# Replacements in a three-helix minibinder against an NTF2-family protein

The surface covered by the binder has two contrasting parts. One is a helix end and adjoining loop rich in acidic side chains. The other is a second helix leading through a loop into a strand, where much of the exposed hydrogen-bonding capacity belongs to the backbone. Small and greasy residues lie between them. The target is a nuclear transport factor 2 (NTF2) family protein from Streptomyces, and the binder is a 64-residue minibinder. Every structure and every verdict on binding given here is computed; none has been measured.

Target sequence: MSSASSSRNLQIVESLYHAYAEADLDSFYKDLSPDLTWIECDGFPTPGVFRNKEEVTDNVFAVLQRDWSHWQYELDHLIDAGDSVVAIGSYRGTHGRTAKSFSARAAHVWHLADGKIIRFEQFADTHPIQSATVA

Starting design: HRMTLEEIYEEAVREADRRGLTLIQAMLLVEILAKANGYDLSVEEKARIRARLKPAVEEIERRR

Modelled complex:
């Protein structure tokens, strides 16, 4: 158990959540591996497996911007799991068509190798999110 | 270019006010519109727009 390696991965993930909160997608993506696997869970509005920052922007963030009048992620805390970092937090939003709002707990699992993010896995309480899309 | 960068910024602020967009959503809208209008924004240009956009969105959020 190397405290220096754990600390580096934790700092990388802390930094990307800060960049997201500042709307700085260039900084958000800076440590992605060219061999990325990015998984949005089934039942999320943007489900799928994406391979690079362009696919994530086009198929996740742009879709959420288009369809939701308000869409927010709130980080609660990070769990240092060595080569992985787990983010515990919540999504909140309001659907653009229905005007219904939701709150949903989520976990993000970031897997790193050599200081680069090789895998992102999202897990979310999708029922409140899906319920907000139905008139 | 069909819209200028200033027109794109103004549109993003109007949409944020109308829809209740978060900062990330408003900035994404700027980037989407810029690309659609043929701009290739530098990191520095994005940072300047983001710095301007942040207080505008925060003011909108305070009013809601």
């Amino acid at each position: 158990m190397s405290s220096a390696s754990s600390s580096r991965n934790l700092q990388i993930v802390e930094s990307l959540y800060h960049a997201y909160a500042e709307a700085d997608l260039d900084s958000f993506y800076k440590d992605l591996s060219p061999d990325l696997t990015w998984i949005e869970c089934d039942g999320f509005p943007t489900p799928g497996v994406f391979r690079n920052k362009e696919e994530v922007t086009d198929n996740v963030f742009a879709v959420l911007q288009r369809d939701w009048s308000h869409w927010q992620y709130e980080l609660d805390h990070l769990i240092d799991a060595g080569d992985s970092v787990v983010a515990i937090g919540s999504y909140r939003g309001t659907h653009g068509r229905t005007a219904k709002s939701f709150s949903a707990r989520a976990a993000h699992v970031w897997h790193l190798a050599d200081g680069k993010i090789i895998r992102f896995e999202q897990f979310a309480d999708t029922h409140p999110i899906q319920s907000a899309t139905v008139a | 270019h069909r819209m200028t960068l200033e027109e794109i910024y103004e549109e993003a602020v109007r949409e944020a006010d109308r829809r209740g967009l978060t900062l990330i959503q408003a900035m994404l809208l700027v980037e989407i519109l810029a690309k659609a209008n043929g701009y290739d924004l530098s990191v520095e240009e994005k940072a300047r727009i983001r710095a301007r956009l942040k207080p505008a969105v925060e003011e909108i959020e305070r009013r809601r």

In the starting model, the binder's third helix sets K46, R50 and K54 against the target's acidic D26, D24 and E22. Its second helix lays L23, I24, M27, L28 and I32 over target residues including Y20, A23, L25, F61 and A62. R19, at the end of the first helix, and the loop formed by G20, L21 and T22 meet the target's 65–71 stretch, as does Q25 from the second helix. This design is the first running best.

## 1. K to L at position 54

Carrying K to L at position 54, in the third helix, the binder is probably a much weaker binder than the running best. K54 forms a salt bridge with the target's E22, whereas L54 makes no lasting contact with the target. The likely reason is charge: leucine has none to offer an acidic partner. The running best keeps K54.

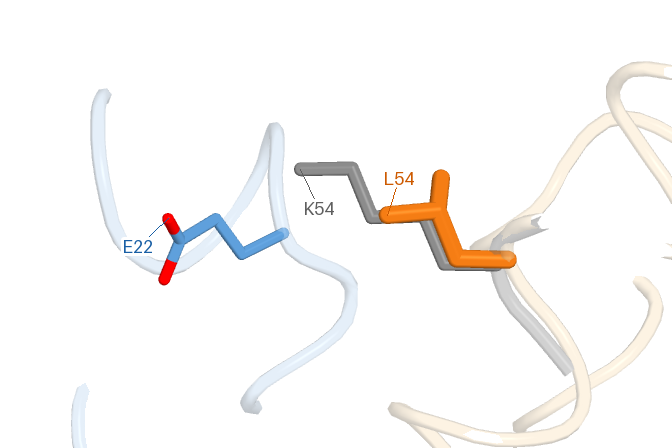
Close-up of K54L, with the old side chain in gray, the new one in orange and the target's E22 in blue. The close-ups each come from a single predicted structure, whose polar contacts are dashed; the text counts only contacts that most of the models share.

## 2. Q to N at position 25

Predicted binding affinity following Q to N at position 25, in the second helix, turns out lower. Q25 packs against the target's Q65, H70 and W71, and its side chain hydrogen-bonds to the backbone of W68 and W71. N25 retains only the packing against Q65. Nearby, binder residues L21 and T22 also lose contacts with S69 and W71. Asparagine has the same amide on a shorter side chain, so reach is probably the problem. Q25 stays.

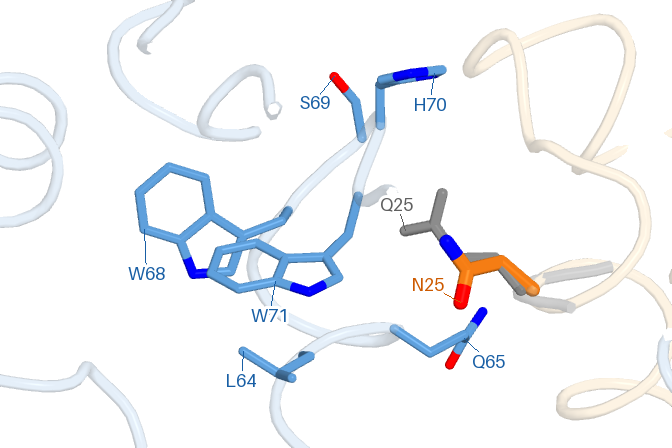
Close-up of Q25N with the target's L64, Q65, W68, S69, H70 and W71.

## 3. R to M at position 50

The predicted effect of R to M at position 50, in the third helix, on binding is strongly negative. R50 packs against the target's A23 and D24 and forms a salt bridge with D24. The model gives no trustworthy placement for the methionine variant, so its contacts cannot be read. Even so, methionine is uncharged and cannot replace the salt bridge, which plausibly accounts for much of the loss. The running best is unchanged.

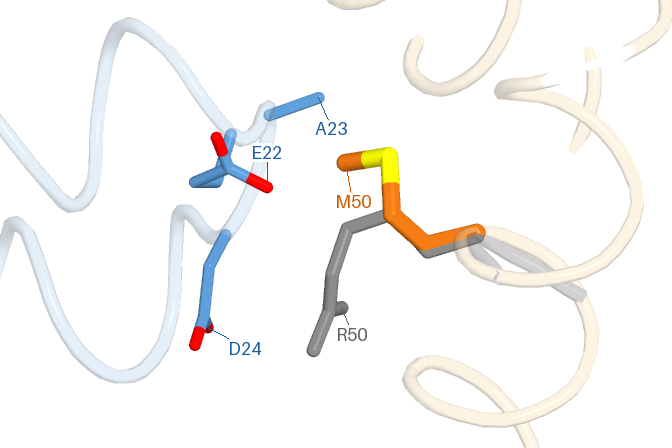
Close-up of R50M, the variant laid onto the earlier design's pose, with the target's E22, A23 and D24.

## 4. R to K at position 50

Carrying R to K at position 50, which preserves the positive charge, the binder is probably a much weaker binder than the running best. K50 still packs against A23 and gains a side-chain hydrogen bond to the backbone of E22, but the salt bridge with D24 is gone. R19 and L21 also lose contacts with the target's R66 and S69, while Q25 gains a backbone hydrogen bond to Q65. Positive charge alone therefore seems insufficient here; the pairing with D24 appears to matter. R50 is retained.

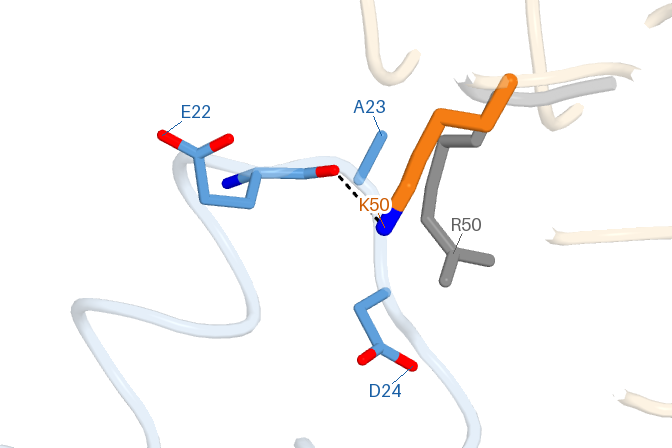
Close-up of R50K with the target's E22, A23 and D24.

## 5. R to I at position 19

Predicted binding affinity following R to I at position 19, at the end of the first helix, turns out far lower. The side chain of R19 hydrogen-bonds to the backbone of the target's Q65, R66 and W68, while its own backbone bonds to S69. I19 keeps only packing against S69, and L21 loses its packing there too. Isoleucine's side chain is nonpolar and cannot form those hydrogen bonds, the probable cause of the drop. The replacement is not carried forward.

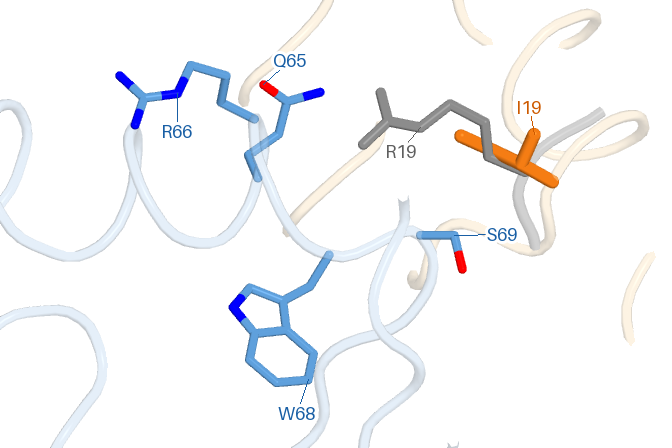
Close-up of R19I with the target's Q65, R66, W68 and S69.

## 6. R to A at position 19

The predicted effect of R to A at position 19 on binding is strongly negative. The arginine being replaced is the same one that reaches the backbone of Q65, R66 and W68. No reliable pose emerges for the alanine variant, so individual contacts cannot be compared. Alanine is small and nonpolar, and the loss of arginine's hydrogen bonds is again the likeliest explanation. R19 remains.

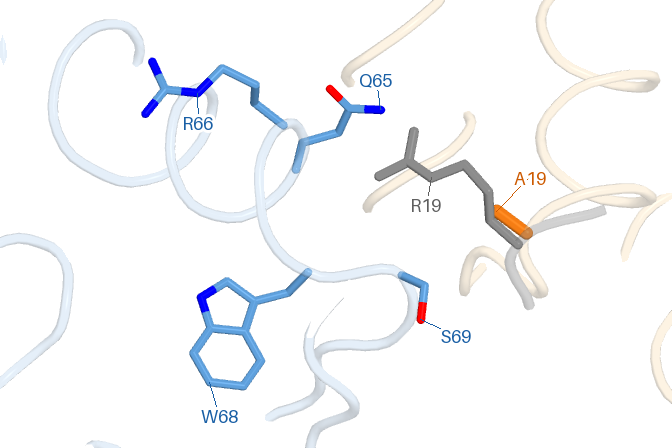
Close-up of R19A with the target's Q65, R66, W68 and S69.

## 7. L to N at position 21

Carrying L to N at position 21, in the loop between the first two helices, the binder is probably a much weaker binder than the running best. L21 packs against the target's S69 and pairs with it backbone to backbone. The position of N21 is not predicted dependably, so the contacts do not settle the cause. One inference is that this spot depends on leucine's particular combination of size and greasiness. L21 stays in place.

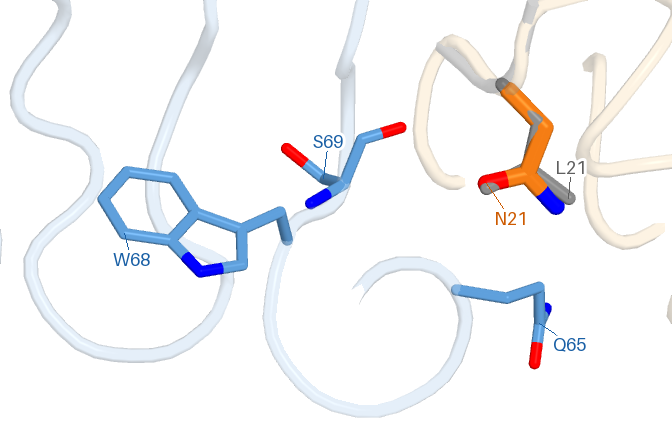
Close-up of L21N with the target's Q65, W68 and S69.

## 8. G to P at position 20

Predicted binding affinity following G to P at position 20, in the same loop, turns out higher. G20 makes a backbone hydrogen bond to the target's H70; P20 only grazes S69 and H70. R19 also gives up its hydrogen bond to the backbone of R66, and L21 its pairing and packing with S69. The contacts thus do not explain the gain. Proline is more rigid than glycine, so a steadier loop is one possibility. P20 is carried forward into the new running best.

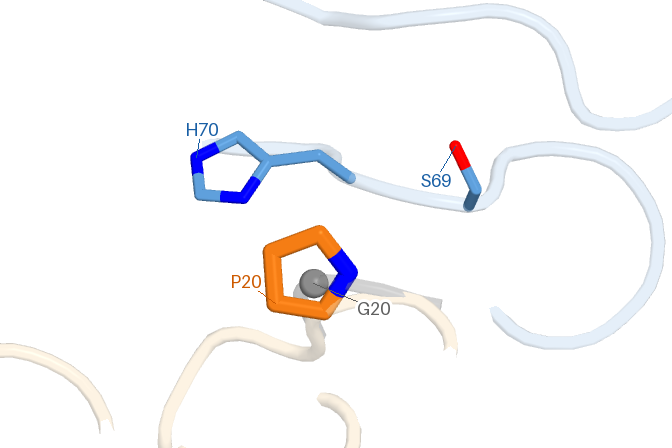
Close-up of G20P with the target's S69 and H70.

## 9. K to D at position 46

The predicted effect of K to D at position 46, in the third helix, on binding is strongly negative. K46 forms a salt bridge with the target's D26. The pose of D46 is too uncertain to interpret, but the replacement sets a negative charge where the target already has one, so repulsion is a reasonable inference. The running best keeps K46 alongside P20.

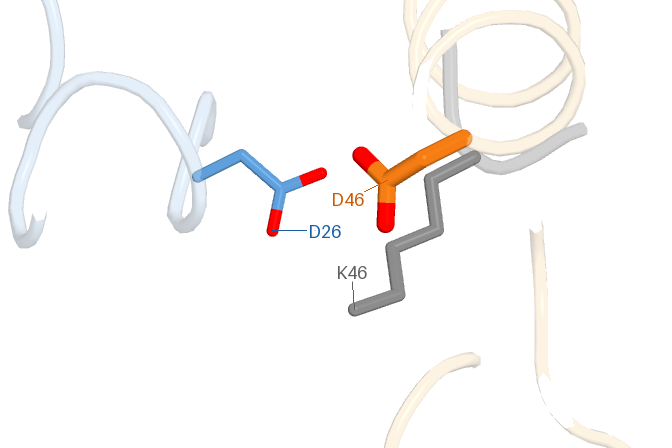
Close-up of K46D with the target's D26.

## 10. L to F at position 23

Carrying L to F at position 23, at the start of the second helix, the binder is probably no different a binder from the running best. Both side chains pack against the target's E22 and A23. Elsewhere, R19 gains a hydrogen bond to the backbone of R66, while I24 loses its packing against L25. Both residues are hydrophobic, and the site seems to tolerate the larger, aromatic one. L23 is kept.

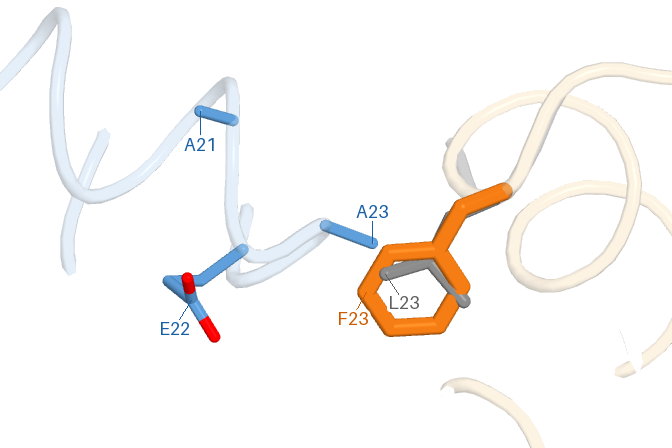
Close-up of L23F with the target's A21, E22 and A23.

## 11. V to I at position 43

Predicted binding affinity following V to I at position 43, in the third helix, turns out essentially unchanged. V43 sits at the margin, making only slight contact with the target's D26, and I43 does the same. The slightly larger hydrophobic side chain apparently finds nothing more to hold. V43 remains.

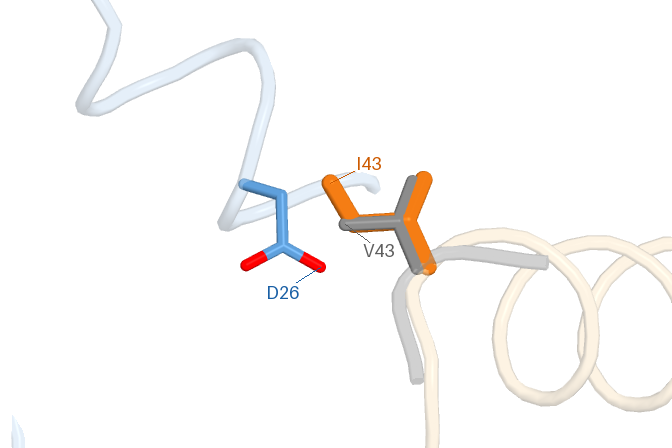
Close-up of V43I with the target's D26.

## 12. K to R at position 46

The predicted effect of K to R at position 46 on binding is positive. Lysine and arginine are both positively charged, and each forms a salt bridge with the target's D26. The listed contact is therefore the same, and it does not show why arginine does better. R46 joins P20 in the running best.

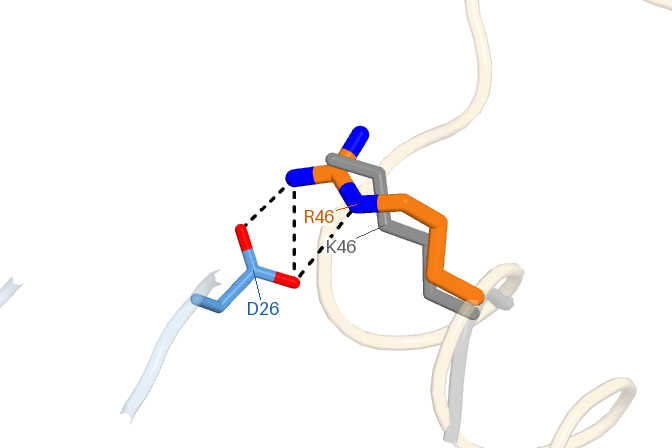
Close-up of K46R with the target's D26.

## 13. L to H at position 21

Carrying L to H at position 21, the binder is probably a much weaker binder than the running best. With P20 beside it, L21 makes only light contact with the target's Q65, S69 and H70. H21 has no dependable pose, so its contacts offer no explanation. Histidine is more polar than leucine and has a ring, which may suit this spot poorly. L21 is retained.

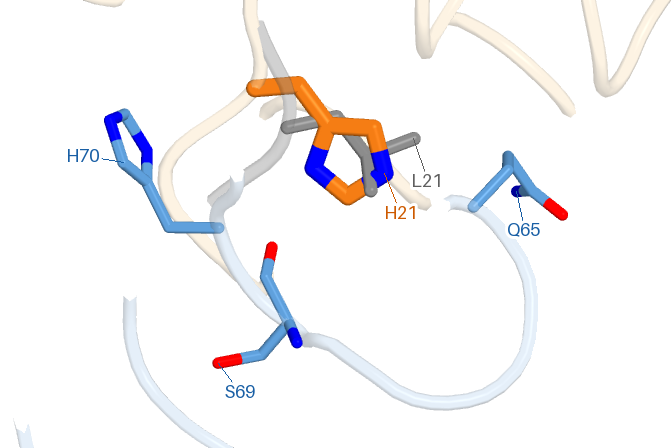
Close-up of L21H, the variant laid onto the earlier design's pose, with the target's Q65, S69 and H70.

## 14. L to W at position 29

Predicted binding affinity following L to W at position 29, in the second helix, turns out lower. L29 hardly meets the target's Q65, whereas W29 packs against it, and Q25 adds a backbone hydrogen bond to Q65. In exchange, R19 loses its hydrogen bonds to the backbone of Q65 and W68, and T22 its packing against H70. The bulk of tryptophan probably gains local contact at the expense of more valuable ones. L29 stays.

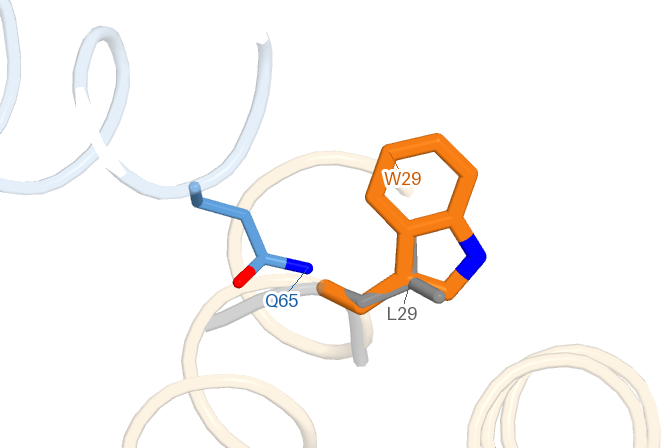
Close-up of L29W with the target's Q65.

## 15. L to F at position 21

The predicted effect of L to F at position 21 on binding is strongly negative. F21 packs against the target's S69, more firmly than L21 does. Yet R19 again loses its hydrogen bonds to the backbone of Q65 and W68, and T22 its packing against H70. Phenylalanine is hydrophobic like leucine, so its larger ring is the likelier source of trouble. The running best keeps L21.

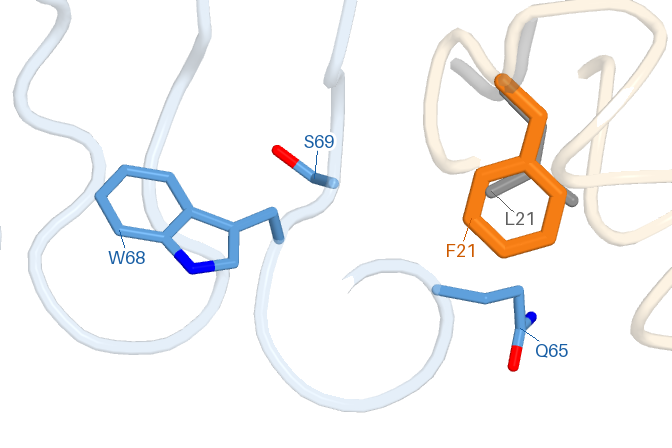
Close-up of L21F with the target's Q65, W68 and S69.

## 16. V to K at position 43

Carrying V to K at position 43, the binder is probably no different a binder from the running best. Both V43 and K43 pack against the target's D26, and no salt bridge appears for the lysine. R46 already pairs with that aspartate, which may leave little for a second positive charge to add. V43 is kept.

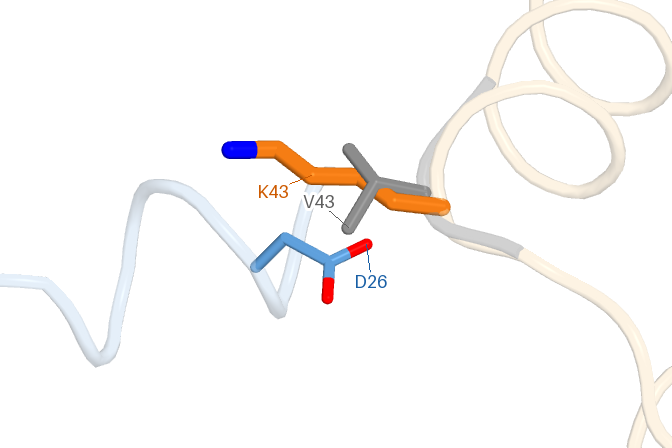
Close-up of V43K with the target's D26.

## The final design and what the target wants

The overall best is the starting design with two replacements, G20P and K46R, and it is predicted to bind better than the start.

Final design: HRMTLEEIYEEAVREADRRPLTLIQAMLLVEILAKANGYDLSVEERARIRARLKPAVEEIERRR

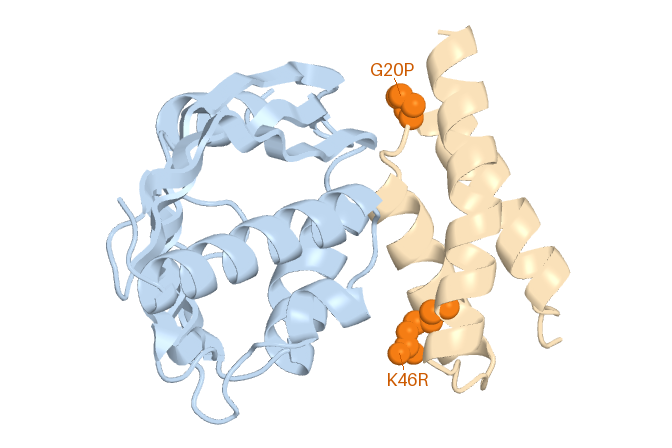
The whole final complex, with the target in pale blue, the binder in pale orange and the side chains that differ from the start as orange spheres.

In the final model, P20 makes a backbone hydrogen bond to H70, and the three salt bridges to the target's acidic residues are all present.

The predictions favor positive side chains opposite the target's acidic patch, but not interchangeably. Position 46, facing D26, does best with arginine, accepts lysine and suffers badly with aspartate. Position 50 favors arginine for D24, since even lysine fails there. Position 54 favors lysine over leucine opposite E22; arginine is untested.

Along the target's 65–71 stretch, the binder needs side chains that reach backbone. Arginine at 19 and glutamine at 25 do this, and the replacements tried there all weaken the prediction. The bonds from R19 to Q65 and W68 look more important than the one to R66, which is absent from the final design.

The loop between the first two helices favors proline at 20 and leucine at 21, where asparagine, histidine and phenylalanine all do much worse. Position 23 accepts leucine or phenylalanine, and position 43 tolerates valine, isoleucine or lysine, so neither looks decisive. What to avoid is losing or reversing charge opposite the acidic patch, shortening or removing the side chains that reach backbone, and adding bulk at 21 or 29, where new contacts coincide with the loss of R19's hydrogen bonds.